Target, a thioesterase superfamily protein from Oceanospirillales: MKKLDESNPEPRGELQLRVMARPADANPNGDISGGWLVTQMDTAASIVANRLSNGRTATMAIGDMSFVRPIKVGSVVCCYTHVISMGRSSVRIMVEVWSRMPEDEERQKVTEAEFVYVAIDDNRRIRSLEPRAPLVAAK

Starting design, a minibinder of 69 residues: MEVKILQKVKLGGNIVVAVLIIKDGIPRAFVHEYPEDDDLENLPFTPLPGATTMPTDEELEEIRKLLRQ

Predicted structure:
């Protein structure tokens, strides 16, 4: 098995979201809004959380962000996820964000953070991840 | 009602906050980005997945108190 060193790291997890950062998403100085970035990360992880819960989830926690680097307009931004753990009602998911400008030789890790989701029912109250068969799904 | 700051980080010269509001057992999370010298009078939060309603005026005032500490 080939070991990777820090000079050639790879994203960990499954690619959930790949988008180009657009001028509309930028601050006046040309850097991509951090709010936009957090929203992309949450969207990517919520896809996984919704699948695992077989239904709806809500964001319950966001952990410390590390390796925060600016994203420039025109970068291709990729969100990778891997599941850290599952509780009775919750899913903990690590989100890694990587980006690359078209002219750059290497992609860069922008940040990573743990996102926590709780499964919710149709009244948005917390439910178990293993819901009883819903009326629609129990044909 | 419970209001928590989930994350507050400086990104690109602005502050990005994520907040959680729990009311009647219902969680709602939101994100807002603002410059360091913002007066926090206008807080146009973006809802995160699962949040189908915007913060109430009472909830926004609690958030302002937390952000001004």

The binder set three strands and nearby loops against a site made up of the target's helix around G34 to S46, its strand from T57 to I62, the loop that follows, and another loop bearing R124. Binder L6 and L20 lay against target M60, binder E33 hydrogen bonded to target S33, G34 and G35, and binder L48 and P49 rested by target D42 and T59. All structures and outcomes described here were computed, and none was measured in an experiment.

Round 1 applied V9Y+P27F+E33V to the starting design, and the predicted effect was strongly negative. The variant could not be placed reliably on the target. Valine cannot make the side-chain hydrogen bonds of E33, and phenylalanine may have been too large where P27 met target M60, but neither change was tested alone.

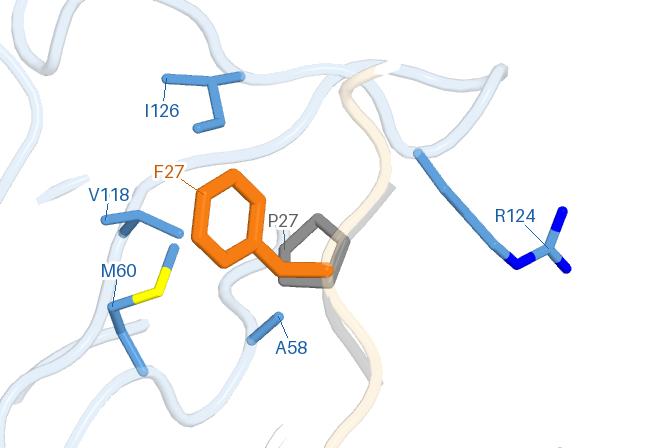
P27F overlaid on the earlier pose near target M60 and I126, with the old side chain gray, the new one orange and target residues blue. In every panel, a dashed line is a polar contact in that particular model; a bond that most other predictions lack is treated as absent in the text.

In round 2, Q7D+I26D+P27W was computed to be highly unfavorable. Again no dependable binding arrangement emerged. Binder Q7 had hydrogen bonded to target G63 and D64, and a shorter, negative aspartate might be repelled by D64. The other edits replaced the side chains resting on target R124 and M60.

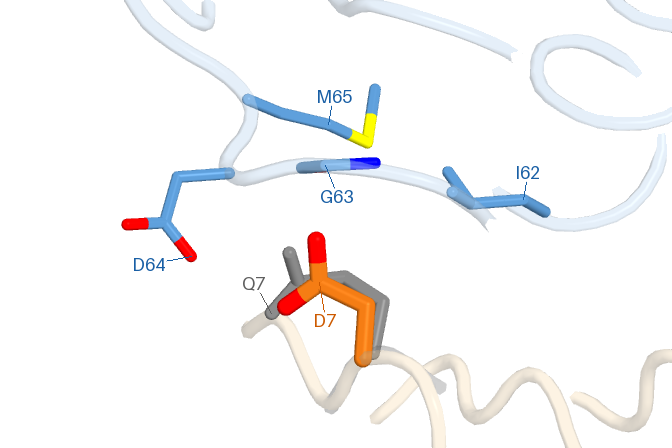
Q7D overlaid on the earlier pose, beside target G63 and D64.

L6F+V9A, in round 3, had a negative predicted effect. The larger F6 kept its contacts with target M60 and A61 and also reached I62. However, A9 gave up a faint contact with target M65, and binder V31 came away from target G35. Extra packing in one place may have been offset elsewhere.

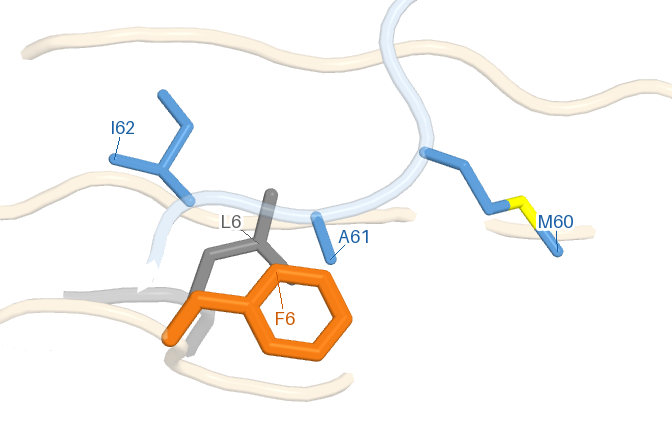
L6F with target M60, A61 and I62.

Round 4 combined V16R+D24R+L48F, which was computed to be very unfavorable. The model found no convincing placement for this variant. Binder V16 had sat against target G34, and L48 against target D42 and T59, so larger side chains could have crowded either spot. The starting design remained the running best.

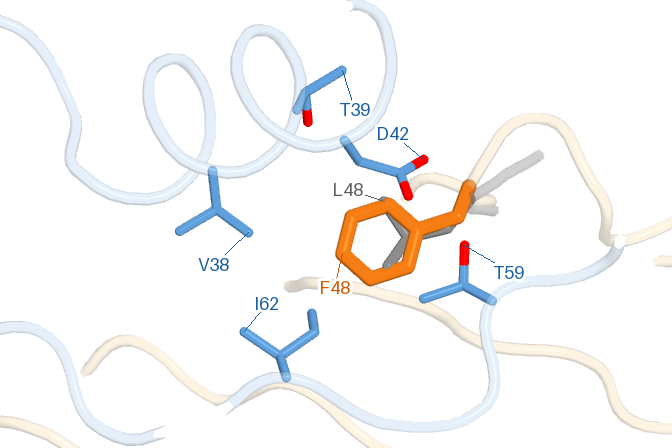
L48F among target T39, D42 and T59.

For L11N+T52S, in round 5, the predicted effect was strongly positive. Binder L11 had touched target G34 and V68, whereas N11 lay against F67. Binder V9 and V16 also gained contact with that aromatic ring, and Q7 packed against target G63, although V31 lost target G35. S52 stayed on target R124 without threonine's hydrogen bond. A better fit around F67 is a plausible explanation, though the two edits cannot be separated. Both were carried forward in the new running best.

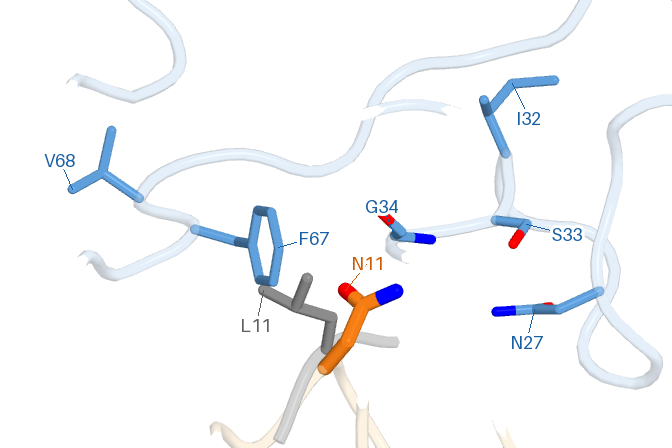
L11N with target G34, F67 and V68.

Round 6, K10M+P27I, was computed to be unfavorable. Position 10 only grazed target F67 with either side chain. I27 made fuller contact than proline, meeting target A58, M60 and I126, but binder Q7 lost its packing against target G63. Proline's compact ring and restricted backbone may have suited this strand better.

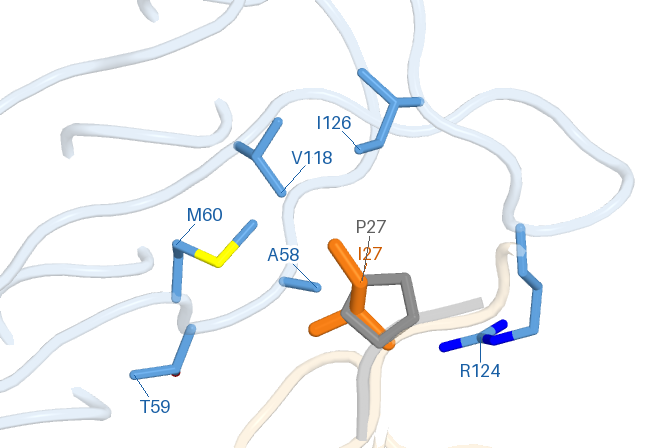
P27I beside target A58, M60 and I126.

V16Q+T46N followed in round 7, with a large negative predicted effect. Q16 touched target G34 and G35 but no longer F67, and N46 lost a marginal contact with target T39. Binder L6 shifted from target M60 toward I62, while Q7 lost packing on target I62 and G63. A long polar side chain was probably a poor substitute for valine beside the ring.

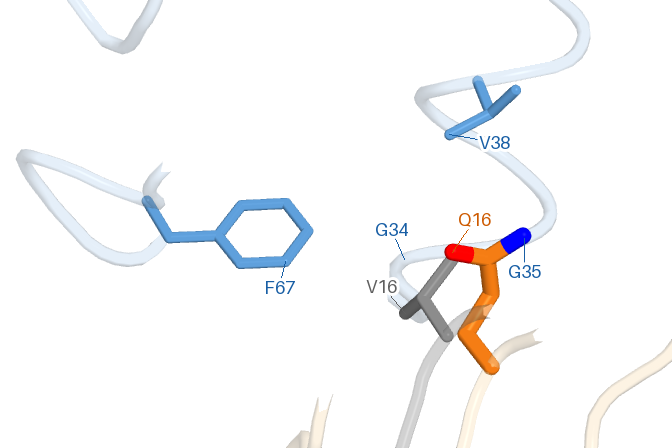
V16Q with target G34, G35 and F67.

In round 8, I21V+P49A+P55L was computed to be highly favorable. In the running best, P49 had packed against target D42 and S46. A49 instead used its backbone to hydrogen bond with target D42 and T59, including a bond between the two main chains. Alanine has the backbone NH that proline lacks, which may explain the gain. Positions 21 and 55 had no lasting target contact before or after, but could have acted through the fold. All three edits entered the running best.

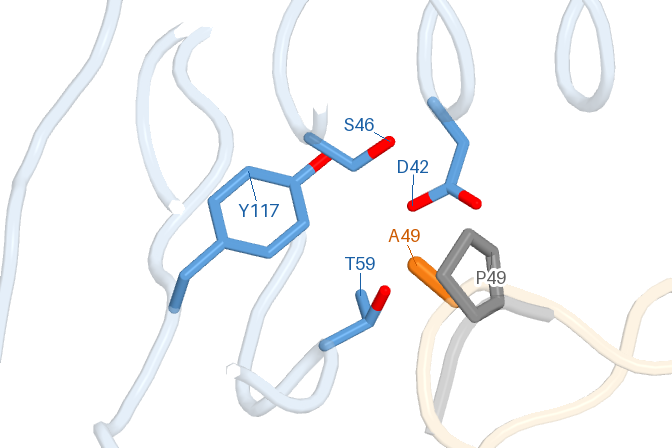
P49A near target D42, S46 and T59.

Round 9 tried L20F+A49N, and the predicted effect was neutral. F20 lay on target M60 as leucine had. N49 kept the backbone bonds, added hydrogen bonds to target T57 and touched target S46 and Y117. These extra contacts brought no clear advantage, so neither edit was kept.

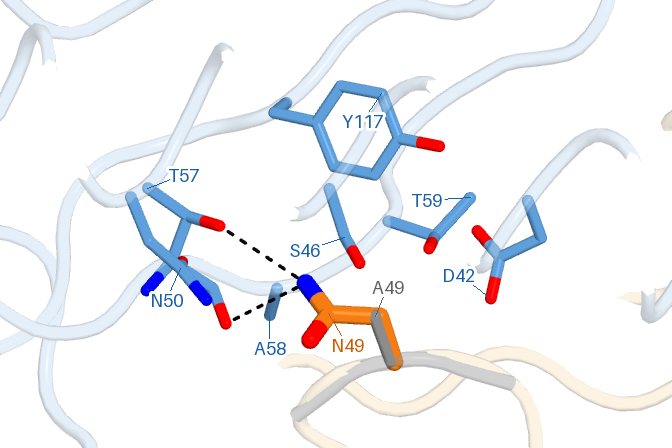
A49N among target S46, T57, T59 and Y117.

With A18V+F30A+P44K, round 10 produced little computed change, and the running best stood. V18 pressed more closely on target I62, while binder L6 lost target M60, possibly an even trade. Positions 30 and 44 made no consistent contact with the target.

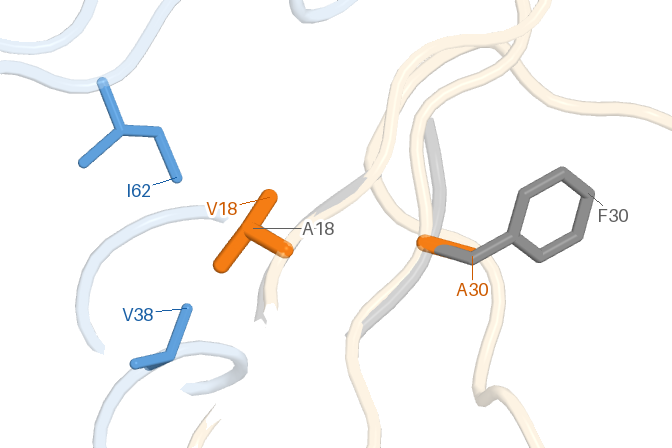
A18V and F30A with target V38 and I62.

Round 11's N14K+A29L+E33S was computed to be strongly unfavorable. K14 reached target N27 and L29 stayed on target T59, but the binder's new serine lost the hydrogen bonds to target S33, G34 and G35. Binder L6 also left target M60. Exposed backbone NH groups at the start of a helix suit a carboxylate, so losing glutamate is a likely cause, consistent with round 1 though never isolated.

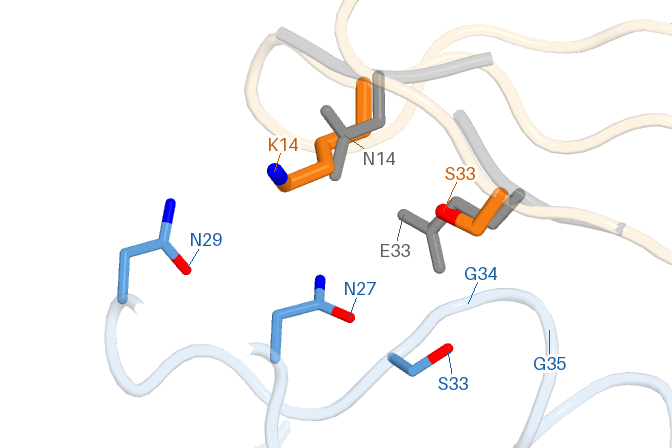
E33S and N14K near target N27, S33, G34 and G35.

V9I+A49T, in round 12, was computed to be about neutral and was not retained. I9 met target M65 and F67 just as valine had. T49 preserved the backbone bonds, added a side-chain bond to target D42 and touched target S46 and Y117. As with asparagine, the backbone seemed to matter more than the additions.

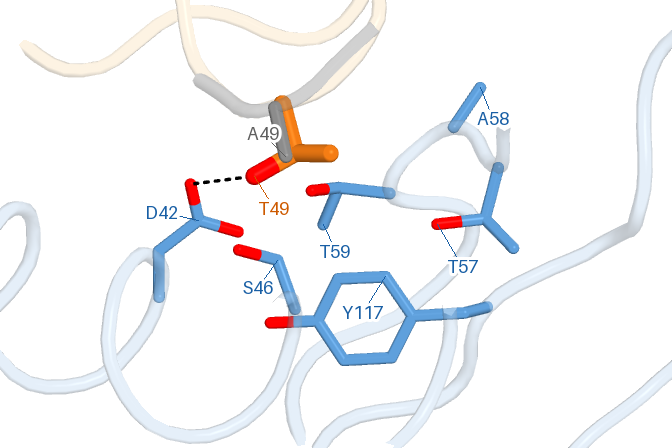
A49T with target D42, S46, T59 and Y117.

The predicted effect of V9A+G25Y+A49L in round 13 was negative. A9 kept target F67 but lost M65, echoing round 3, and Y25 merely skimmed the target's R124 loop. L49 packed against target S46, T57 and Y117 but gave up one hydrogen bond to T59, and binder Q7 lost its bond to target I62. Too little bulk at position 9 or too much at 49 could account for this.

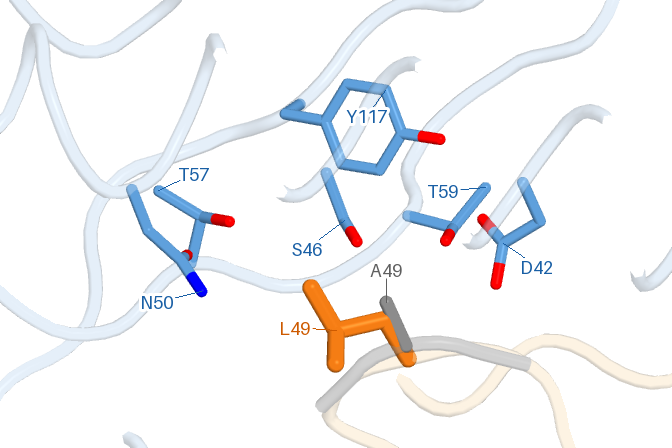
A49L beside target S46, T57, T59 and Y117.

Round 14 introduced L48N+G50F, computed to be very unfavorable. No trustworthy model of the complex resulted. L48 had spanned target T39, D42 and T59 with a nonpolar surface that asparagine lacks. Replacing G50 also added bulk and restricted the backbone next to A49, so either edit could have upset this binder loop.

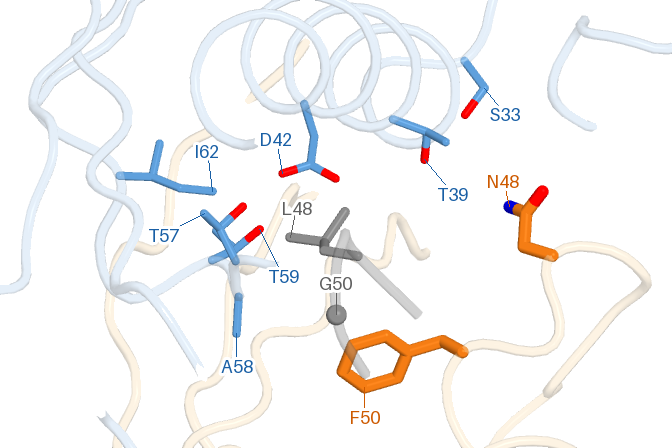
L48N and G50F overlaid on the earlier pose, near target T39, D42, T57 and T59.

In round 15, V21I+S52D+T53S left the prediction essentially unchanged and was set aside. D52 formed a salt bridge with target R124, while binder Q7 lost its bond to target I62, and positions 21 and 53 still had no stable target contact. Surface salt bridges often gain little because both charges are already well hydrated, which may have applied here.

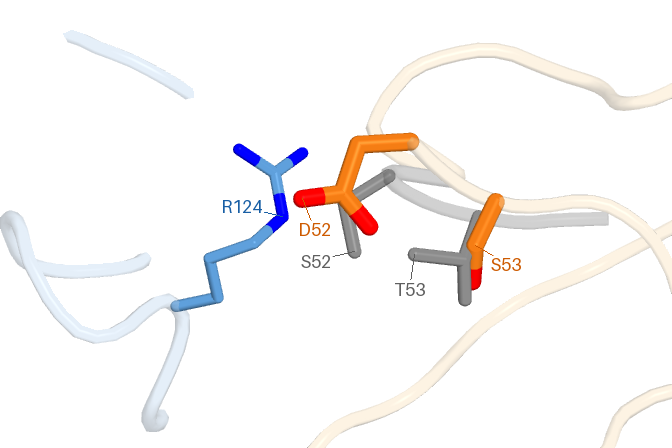
S52D and T53S with target R124.

Q7R+N11Y had a neutral predicted effect in round 16. R7 kept the bonds to the backbone of target I62 and G63 and added a salt bridge to D64. Y11 left target F67 to bond with the I32 backbone and lie against S33 and G34. Binder V9 lost target M65 and binder V16 lost target F67, so gains and losses may have cancelled. The running best was unchanged.

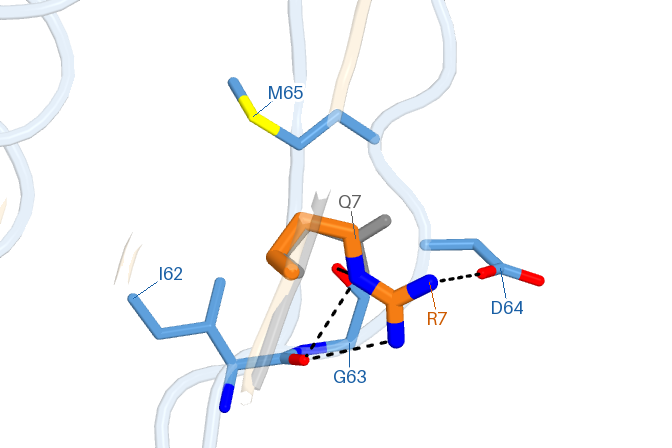
Q7R near target I62, G63 and D64.

Round 17, K10M+N14M+G25Y, was computed to make little difference. M10 remained at the fringe of target F67, M14 settled on target N27, and Y25 had no persistent contact. Binder G12 and E33 gained hydrogen bonds to target N29 and N27, respectively, but Q7 lost its bond to target I62 and E33 its bond to target G35.

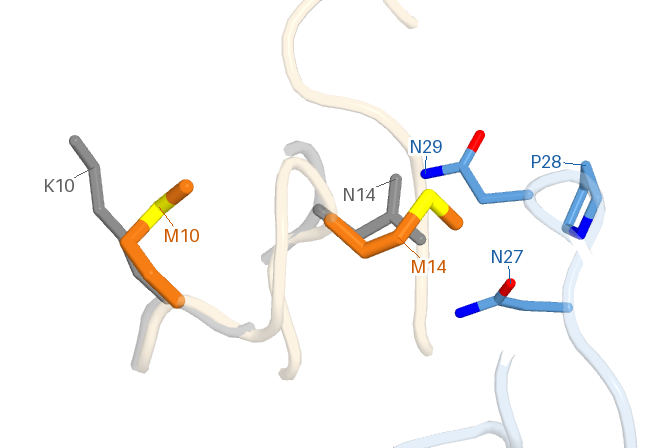
N14M and K10M with target N27, P28 and N29.

The best design overall was therefore the one from round 8, carrying L11N+I21V+P49A+T52S+P55L, and it was computed to be far more favorable than the start.

Final sequence: MEVKILQKVKNGGNIVVAVLVIKDGIPRAFVHEYPEDDDLENLPFTPLAGASTMLTDEELEEIRKLLRQ

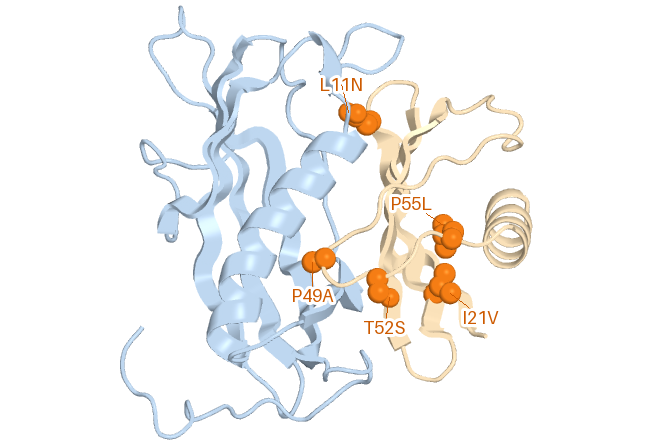
The whole final complex, with the target pale blue, the binder pale orange and side chains that differ from the start as orange spheres.

For this target, the predictions favor a binder that combines modest nonpolar side chains with hydrogen bonds to the target's backbone. Binder L6, L20 and P27 cover target M60, binder V9, N11 and V16 gather around target F67, and binder L48 bridges the target's helix and strand. The polar anchors are a glutamate at binder position 33 facing target S33 to G35, a long hydrogen bond donor such as glutamine or arginine at 7 facing target I62 and G63, and an available backbone at 49 facing target D42 and T59. Alanine was enough at 49, with asparagine and threonine tolerated, and serine or aspartate served at 52 beside target R124.

Because edits always came in groups, the cautions are inferences. The predictions disfavored designs that enlarged binder P27, shrank V9 to alanine, put a long polar residue at 16, or replaced E33 or L48. Added salt bridges and extra side-chain contacts gave no clear predicted gain, so any new contact should be weighed against what shifts elsewhere in the interface.